# Fitting a nanobody to a DjlA domain

How can one binder cover both nonpolar side chains and charged groups that are costly to strip of water? This site sets alanines, methionines and leucines beside acidic residues and an arginine, on a surface of helices and loops. The target is a co-chaperone DjlA N-terminal domain-containing protein from Alphaproteobacteria, and the binder is a 125-residue nanobody.

Target sequence: MTRRLAARVKSIWANRERTPMISHHAALIYVMVMVSAADRNMTDAELRMIGEIVSFLPVFRDYDPGLLTRTTASCAEMLDADDGLDRALEAIKAALPPRLRETAYALACDVAAADREPHPEVRRLLELFRHRLDIDRLVAAAIERGAIARFALGPVHA

Starting nanobody: QVQLQESGGGLVQAGGSLRLSCAASGRAFPFYKMGWFRQAPGKEREFVATIGQSGRNTYYTDSVKGRFTISRDNAKNTVYLQMNSLKPDDTAVYYCAAKSILDRYDPSEEEYYYWGQGTQVTVSS

Computed backbone of the complex, before any changes:
């Protein structure tokens, strides 16, 4: 019994070492997709926003926008596995040099802030990203406040 | 928002087969786990089957194992339920439902956010 359980645990860990390597572009896209999925109301508008970010930001300058559908499909496939969330977080961390980890967090916060009524699980996912990407608490708070400021509604004019 | 529309229901004799389809709207379909539920007259809605995004993870209620097969085609935004060896007890309105890729494979209907209108399946003796 004990030996058999230990063998099963070792097999599980060995399989985790086969998590696909992804590009830093894919990692940034994965982060945005995961925040949208955690909202439990992923919409065409949220996917369109991800596409706009990919088309616009300097970090995606050398990314082929034509791959976006394939990249998002790969994210969904990874998340579908039994340990999919953890495998995705490992792949993202492995793909991102330290300075792009803050970029990833900023994009997560932008997607979260764009939704007027985000599901509470979005907050939990943001904390998980902060922790797993080794982002300082003060830096994470500043990034989040910046995203909230960017998505503020304008005043009503006459 | 994801909109779901079932089709393929009808009348079939016991021992027969029927294939249900569920068409989903929008580009977000690949980010949902999909399920089938059914409700017989006078009974509560019950779980039938669920399928993950890739189509590789499937789960069935015991009464349909070996007879029903759930599948999906993400290119067509469609989920299928192939029902073989049908019994009168399979008579029900069948509903397609969706929940987030991040949610667990829990059969509880409380976890599904989007529901179709349903399609009637009637199995005669």
């Amino acid at each position: 019994m004990t030996r058999r359980l230990a063998a099963r645990v070792k097999s599980i860990w060995a399989n985790r070492e086969r998590t696909p390597m992804i590009s830093h572009h894919a990692a940034l896209i994965y982060v945005m997709v995961m925040v949208s999925a955690a909202d439990r109301n992923m919409t065409d508008a949220e996917l369109r926003m991800i596409g706009e970010i990919v088309s616009f930001l300097p970090v995606f300058r050398d990314y082929d926008p034509g791959l976006l559908t394939r990249t998002t499909a790969s994210c969904a496939e990874m998340l579908d596995a039994d340990d999919g969330l953890d495998r995705a977080l490992e792949a993202i961390k492995a793909a991102l040099p330290p300075r792009l980890r803050e970029t990833a967090y900023a994009l997560a916060c932008d997607v979260a802030a764009a939704d007027r009524e985000p599901h509470p699980e979005v907050r939990r996912l943001l904390e998980l990203f902060r922790h797993r990407l080794d982002i300082d608490r003060l830096v994470a708070a500043a990034i989040e406040r910046g995203a909230i400021a960017r998505f503020a509604l304008g005043p009503v004019h006459a | 928002q994801v909109q779901l529309q079932e089709s393929g229901g009808g009348l079939v004799q016991a021992g027969g087969s029927l294939r249900l389809s569920c068409a989903a709207s929008g580009r977000a379909f690949p980010f949902y786990k999909m399920g089938w539920f059914r409700q017989a007259p006078g009974k509560e809605r019950e779980f039938v089957a669920t399928i993950g995004q890739s189509g590789r993870n499937t789960y069935y209620t015991d009464s349909v194992k070996g007879r029903f097969t759930i599948s999906r085609d993400n290119a067509k935004n469609t989920v299928y339920l192939q029902m073989n060896s049908l019994k009168p007890d399979d008579t029900a309105v069948y509903y397609c439902a969706a929940k987030s890729i991040l949610d667990r494979y829990d059969p509880s209907e409380e976890e599904y956010y989007y529901w179709g209108q349903g399609t009637q399946v009637t199995v005669s003796s």

All structures and outcomes here are computed, not measured. Numbering is sequential along each chain and follows no antibody scheme. Each trial modifies the incumbent, the best design so far, and is compared with it.

## 1. Gln53→Tyr

With Gln53→Tyr in CDR2, binding is predicted to improve greatly, and the variant becomes the incumbent. Glutamine rests against the target's Ala76 and Asp80, and its backbone hydrogen-bonds to Asp80. Tyrosine keeps these contacts and also reaches Glu77, so its ring plausibly covers the helix better. Elsewhere, binder Ile101 gains contact with target Ala76, while binder Asp103 loses its salt bridge to target Arg40.

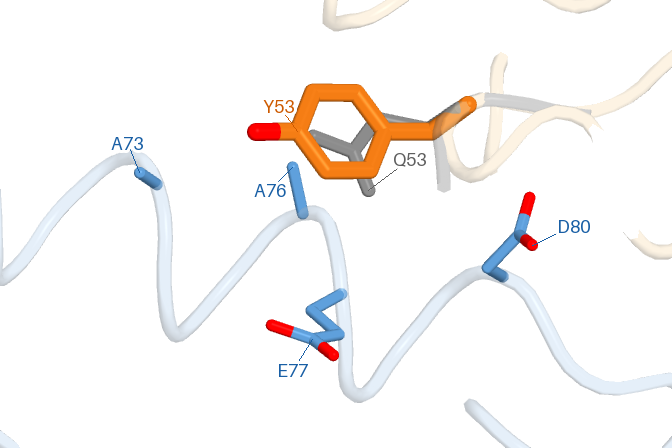
Gln53→Tyr, with the old side chain gray, the new one orange, and target Ala73, Ala76, Glu77 and Asp80 blue. Dashes in these pictures mark polar contacts in a single prediction; the text follows the consensus of the predictions, so the two can differ.

## 2. Ala28→Arg and Gly52→His

When Ala28→Arg and Gly52→His are introduced, predicted binding weakens sharply, and both are discarded. In the incumbent, Ala28 of CDR1 lies against target Met42 and Thr43, and Gly52 of CDR2 grazes target Asp80. Larger side chains may not fit, but the variant cannot be placed reliably, and neither substitution can be singled out.

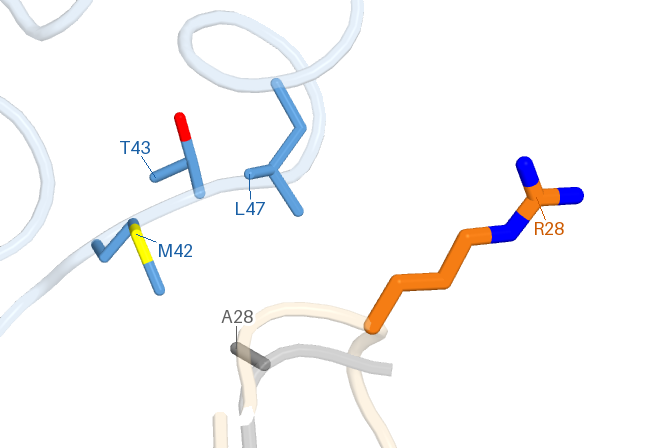
Ala28→Arg with target Met42, Thr43 and Leu47.

## 3. Ser54→Arg

For Ser54→Arg in CDR2, modelled binding deteriorates, so serine stays. It hydrogen-bonds to target Asp80 through both backbone and hydroxyl. Arginine trades these bonds for packing and a salt bridge with target Glu77, while binder Tyr53 picks up target Ala73. The short bonds to Asp80 appear to be worth more than the new charge pair.

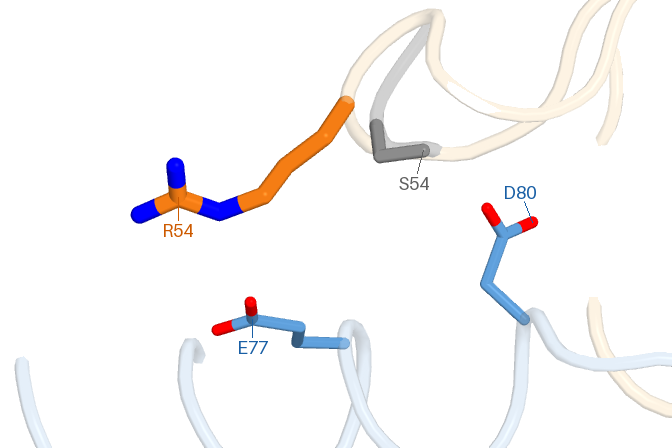
Ser54→Arg with target Glu77 and Asp80.

## 4. Phe31→Val and Asn57→Lys

The variant with Phe31→Val and Asn57→Lys is expected to bind far less strongly and is set aside. Phe31 of CDR1 covers target Val33, Met42, Thr72 and Ala76, while Asn57 of CDR2 hydrogen-bonds to target Asp80. No dependable complex emerges for the variant. Valine may be too short, or lysine unable to reproduce the amide's bonding geometry.

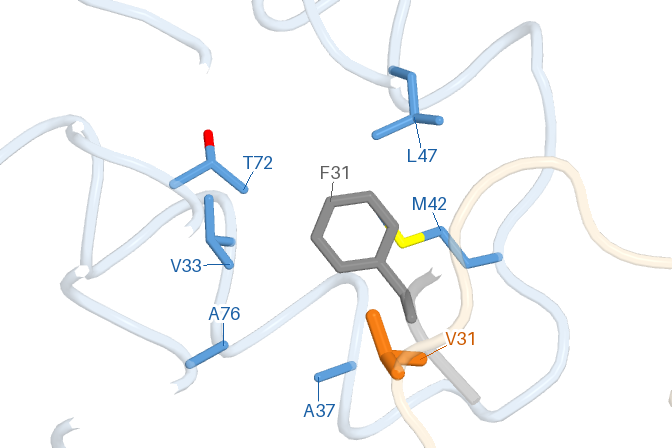
Phe31→Val with target Val33, Ala37, Met42, Leu47, Thr72 and Ala76.

## 5. Leu102→Ala and Tyr113→Arg

If Leu102→Ala and Tyr113→Arg are made in CDR3, binding is predicted to suffer severely, so the incumbent stands. Leu102 nestles against target Ala37, Ala38 and Leu79, and Tyr113 leans on target Arg40. The variant's placement is uncertain. Lost nonpolar contact and repulsion between arginines are both plausible causes.

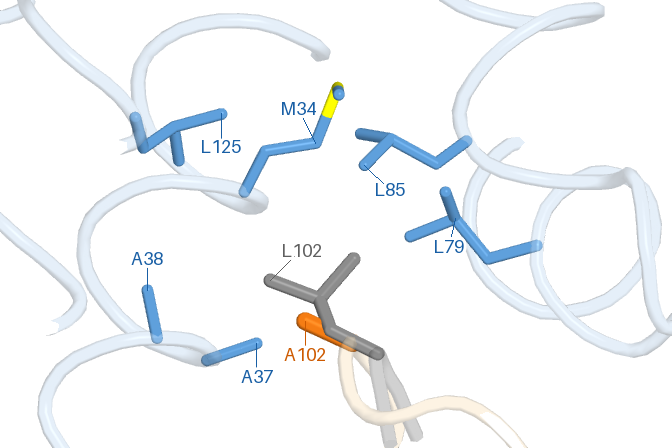
Leu102→Ala, laid onto the earlier design's pose, with target Met34, Ala37, Ala38, Leu79, Leu85 and Leu125.

## 6. Tyr105→Leu

Introducing Tyr105→Leu into CDR3 leaves computed binding essentially unchanged, and tyrosine is retained. Its hydrogen bonds to the backbone and side chain of target Asp80 disappear, and leucine finds no lasting partner. Binder Asn57 also loses its bond to that backbone. The contacts do not explain why these losses cost so little.

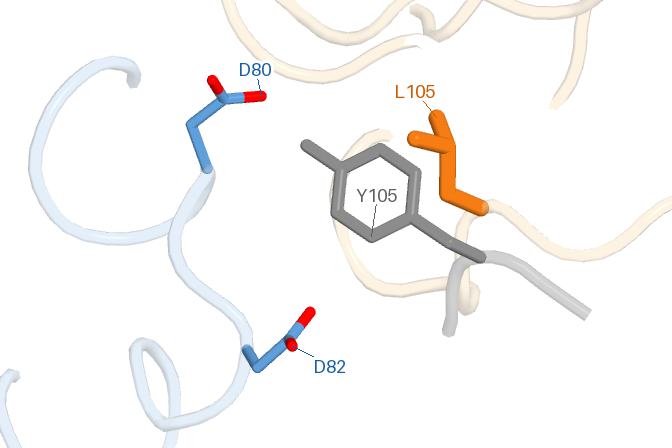
Tyr105→Leu with target Asp80 and Asp82.

## 7. Asn57→Gln and Tyr105→Pro

With Asn57→Gln and Tyr105→Pro, predicted binding declines, and neither is kept. Both positions give up their hydrogen bonds to target Asp80: glutamine lies against Ala81 instead, and proline only brushes Asp82. Because losing tyrosine was tolerated in trial 6, the longer amide or proline's backbone constraint may be responsible.

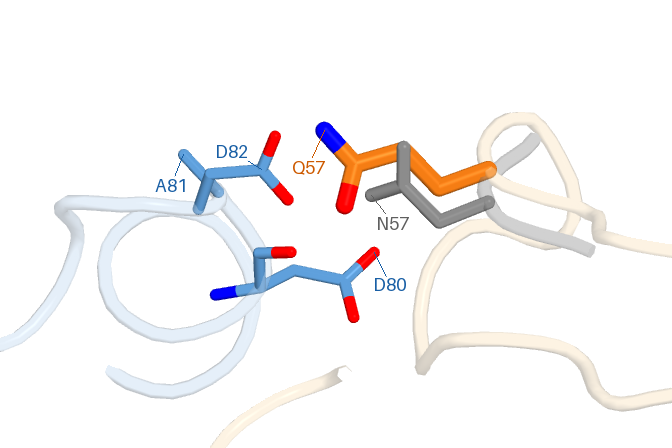
Asn57→Gln with target Asp80, Ala81 and Asp82.

## 8. Ser100→Val and Leu102→Tyr

The CDR3 variant with Ser100→Val and Leu102→Tyr is predicted to bind much less strongly and is dropped. Ser100 hydrogen-bonds to the backbone of target Ala37, beside the nonpolar patch that Leu102 covers. Valine lacks the hydroxyl, and tyrosine may crowd the patch, although there is no trustworthy model of the variant complex to test either idea.

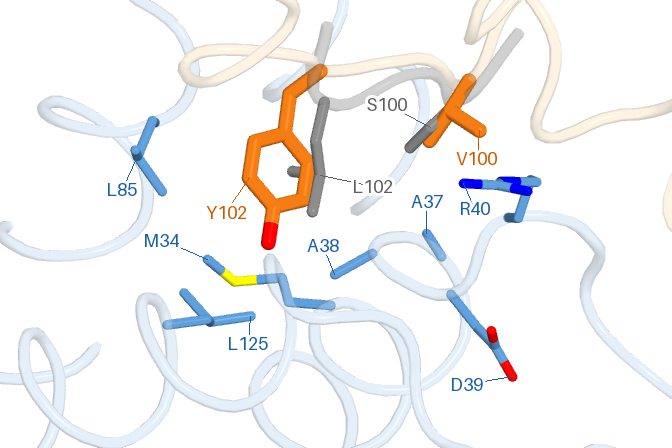
Leu102→Tyr and Ser100→Val with target Met34, Ala37, Ala38, Asp39, Arg40, Leu85 and Leu125.

## 9. Phe31→Met and Tyr53→Trp

If Phe31→Met and Tyr53→Trp are made, binding is expected to stay about the same, so the incumbent remains. Methionine keeps target Val33, Met42 and Ala76 but loses Thr72. Tryptophan shifts its packing from target Asp80 to Ala73, preserving Ala76, Glu77 and the backbone hydrogen bond. Both positions seem to accept related side chains, though opposing effects could cancel.

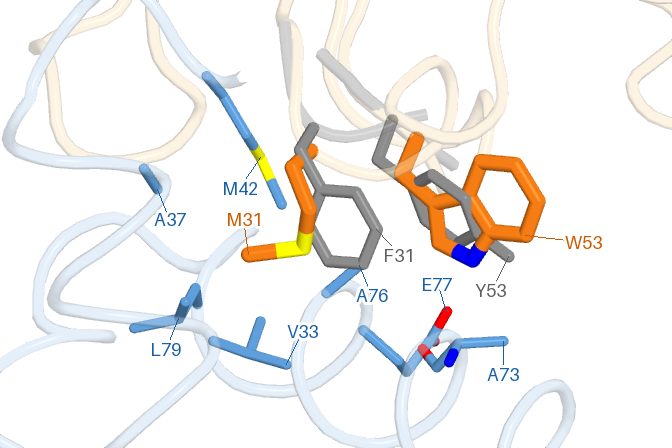
Phe31→Met and Tyr53→Trp with target Val33, Ala37, Met42, Ala73, Ala76, Glu77 and Leu79.

## 10. Phe31→Leu and Arg104→Gly

When Phe31→Leu and Arg104→Gly are introduced, modelled binding improves, and both are carried forward. Leucine keeps target Val33 and Met42 but releases Thr72 and Ala76, and binder Tyr32 loses its hydrogen bond to the Met42 backbone. Position 104 in CDR3 has no persistent contact before or after. These contacts do not explain the gain, which could come from either substitution.

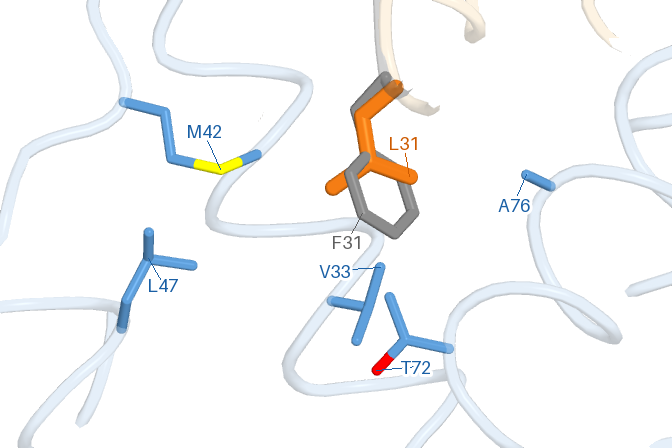
Phe31→Leu with target Val33, Met42, Leu47, Thr72 and Ala76.

## 11. Ala28→Leu and Asp103→Gly

For Ala28→Leu with Asp103→Gly, predicted binding holds roughly level, and the pair is not adopted. Alanine touches target Met42, whereas the larger leucine settles on nothing. Position 103 in CDR3 has no stable partner as aspartate or glycine, which suggests there is little to lose there.

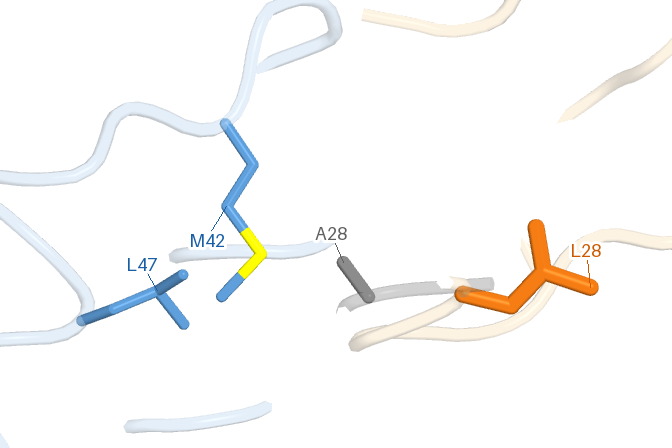
Ala28→Leu with target Met42 and Leu47.

## 12. Ala28→Leu and Pro107→Glu

The variant with Ala28→Leu and Pro107→Glu is expected to bind less strongly and is rejected. This time leucine keeps target Met42 and adds Leu47, while position 107 in CDR3 remains without steady contact. Binder Asp103 regains its salt bridge to target Arg40, and binder Tyr105 loses its bond to the target's Asp80 backbone. Removing proline might alter the loop, but the contacts give no clear cause.

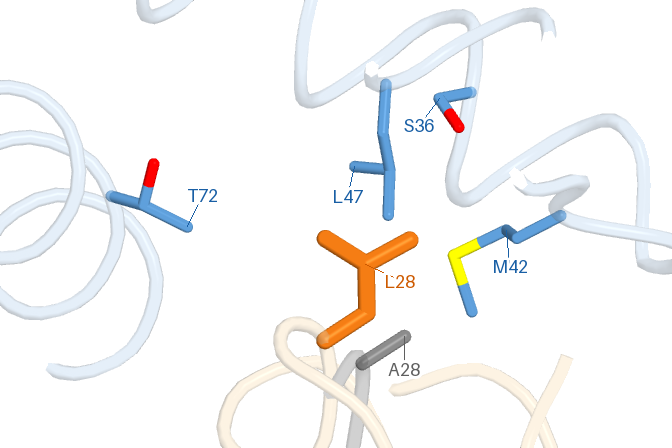
Ala28→Leu with target Ser36, Met42, Leu47 and Thr72.

## 13. Pro30→Glu and Asp103→Gly

If Pro30→Glu and Asp103→Gly are made, binding is predicted to improve, and this variant becomes the incumbent. Position 30 in CDR1 only skims target Ala76 as either residue, and position 103 still lacks a partner. The gains lie elsewhere: binder Arg27 forms a salt bridge with target Asp44 and meets Leu47, and binder Leu31 reaches target Ala37. Replacing proline may let CDR1 settle differently, though neither substitution is tested alone.

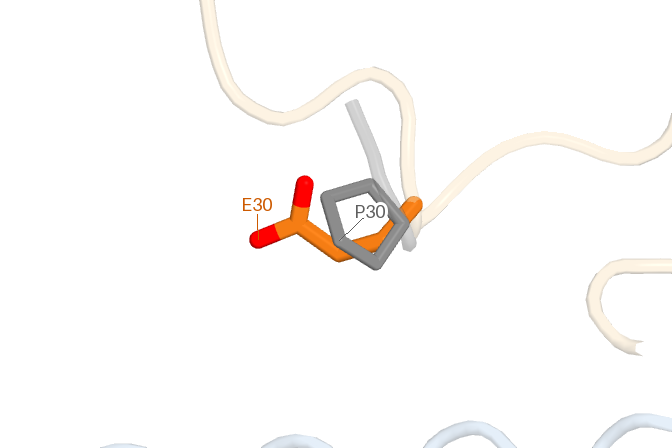
Pro30→Glu, with no target residue near enough to draw.

## 14. Lys99→Arg and Pro107→Glu

Introducing Lys99→Arg and Pro107→Glu leaves computed binding about the same, and neither is retained. Neither CDR3 position engages the target consistently before or after, though binder Lys33 stops packing against target Asp80. Glu107 is tolerated here, which cautions against blaming it alone for trial 12.

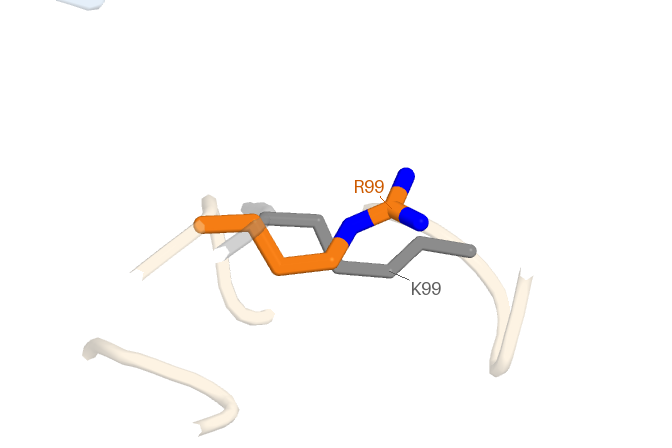
Lys99→Arg, with no target residue near enough to draw.

## 15. Gly52→Asp

With Gly52→Asp, predicted binding deteriorates steeply, so glycine stays. Where glycine scarcely meets target Asp80, aspartate presses a like charge against it, making repulsion and crowding likely causes. The binder loses contacts from Arg27, Leu31 and Lys33, including the salt bridge to target Asp44. New ones from its Gln1, Leu31 and Tyr32 apparently fail to compensate.

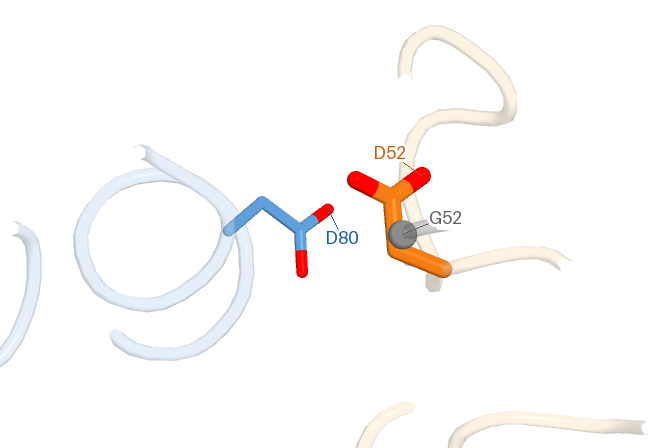
Gly52→Asp with target Asp80.

## What this target wants

The best design is that of trial 13, carrying Pro30→Glu, Phe31→Leu, Gln53→Tyr, Asp103→Gly and Arg104→Gly. It is predicted to bind far better than the start, with moderate confidence in the modelled interface.

Final nanobody: QVQLQESGGGLVQAGGSLRLSCAASGRAFELYKMGWFRQAPGKEREFVATIGYSGRNTYYTDSVKGRFTISRDNAKNTVYLQMNSLKPDDTAVYYCAAKSILGGYDPSEEEYYYWGQGTQVTVSS

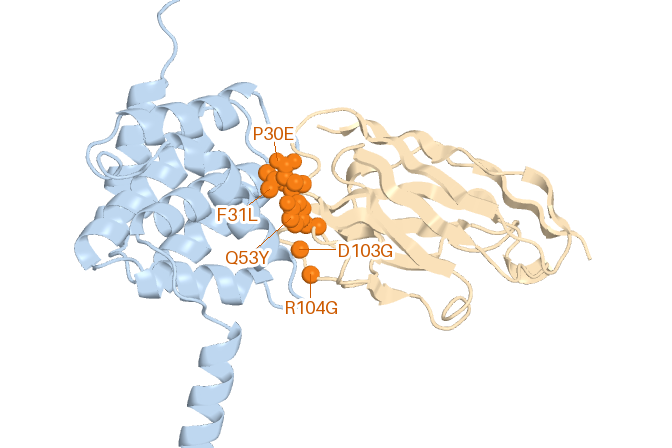
The final complex, with the target pale blue, the binder pale orange, and side chains that differ from the start as orange spheres.

The predictions favor an aromatic ring at binder position 53, lying over target Ala76 and Glu77. Tyrosine there is the only gain traced to a single substitution. Around target Asp80 they favor compact, neutral hydrogen-bond donors, binder Ser54 and probably Asn57, with glycine leaving room at 52. Binder Tyr105 also bonds there but appears replaceable.

The nonpolar surface is served by binder leucines at 31, against target Val33, Ala37 and Met42, and at 102, against Met34, Ala37, Ala38 and Leu79. Binder Arg27 pairs with target Asp44, Ser100 bonds to the target's Ala37 backbone, and Tyr113 rests on the target's Arg40, although none of these positions is tested alone.

The predictions argue against an acid at binder position 52 and arginine at 54. Less certainly, because the substitutions came in pairs, they also disfavor bulk at 52, valine at 31 or 100, longer side chains at 57, a much smaller or larger residue at 102, proline at 105, and arginine at 28 or 113.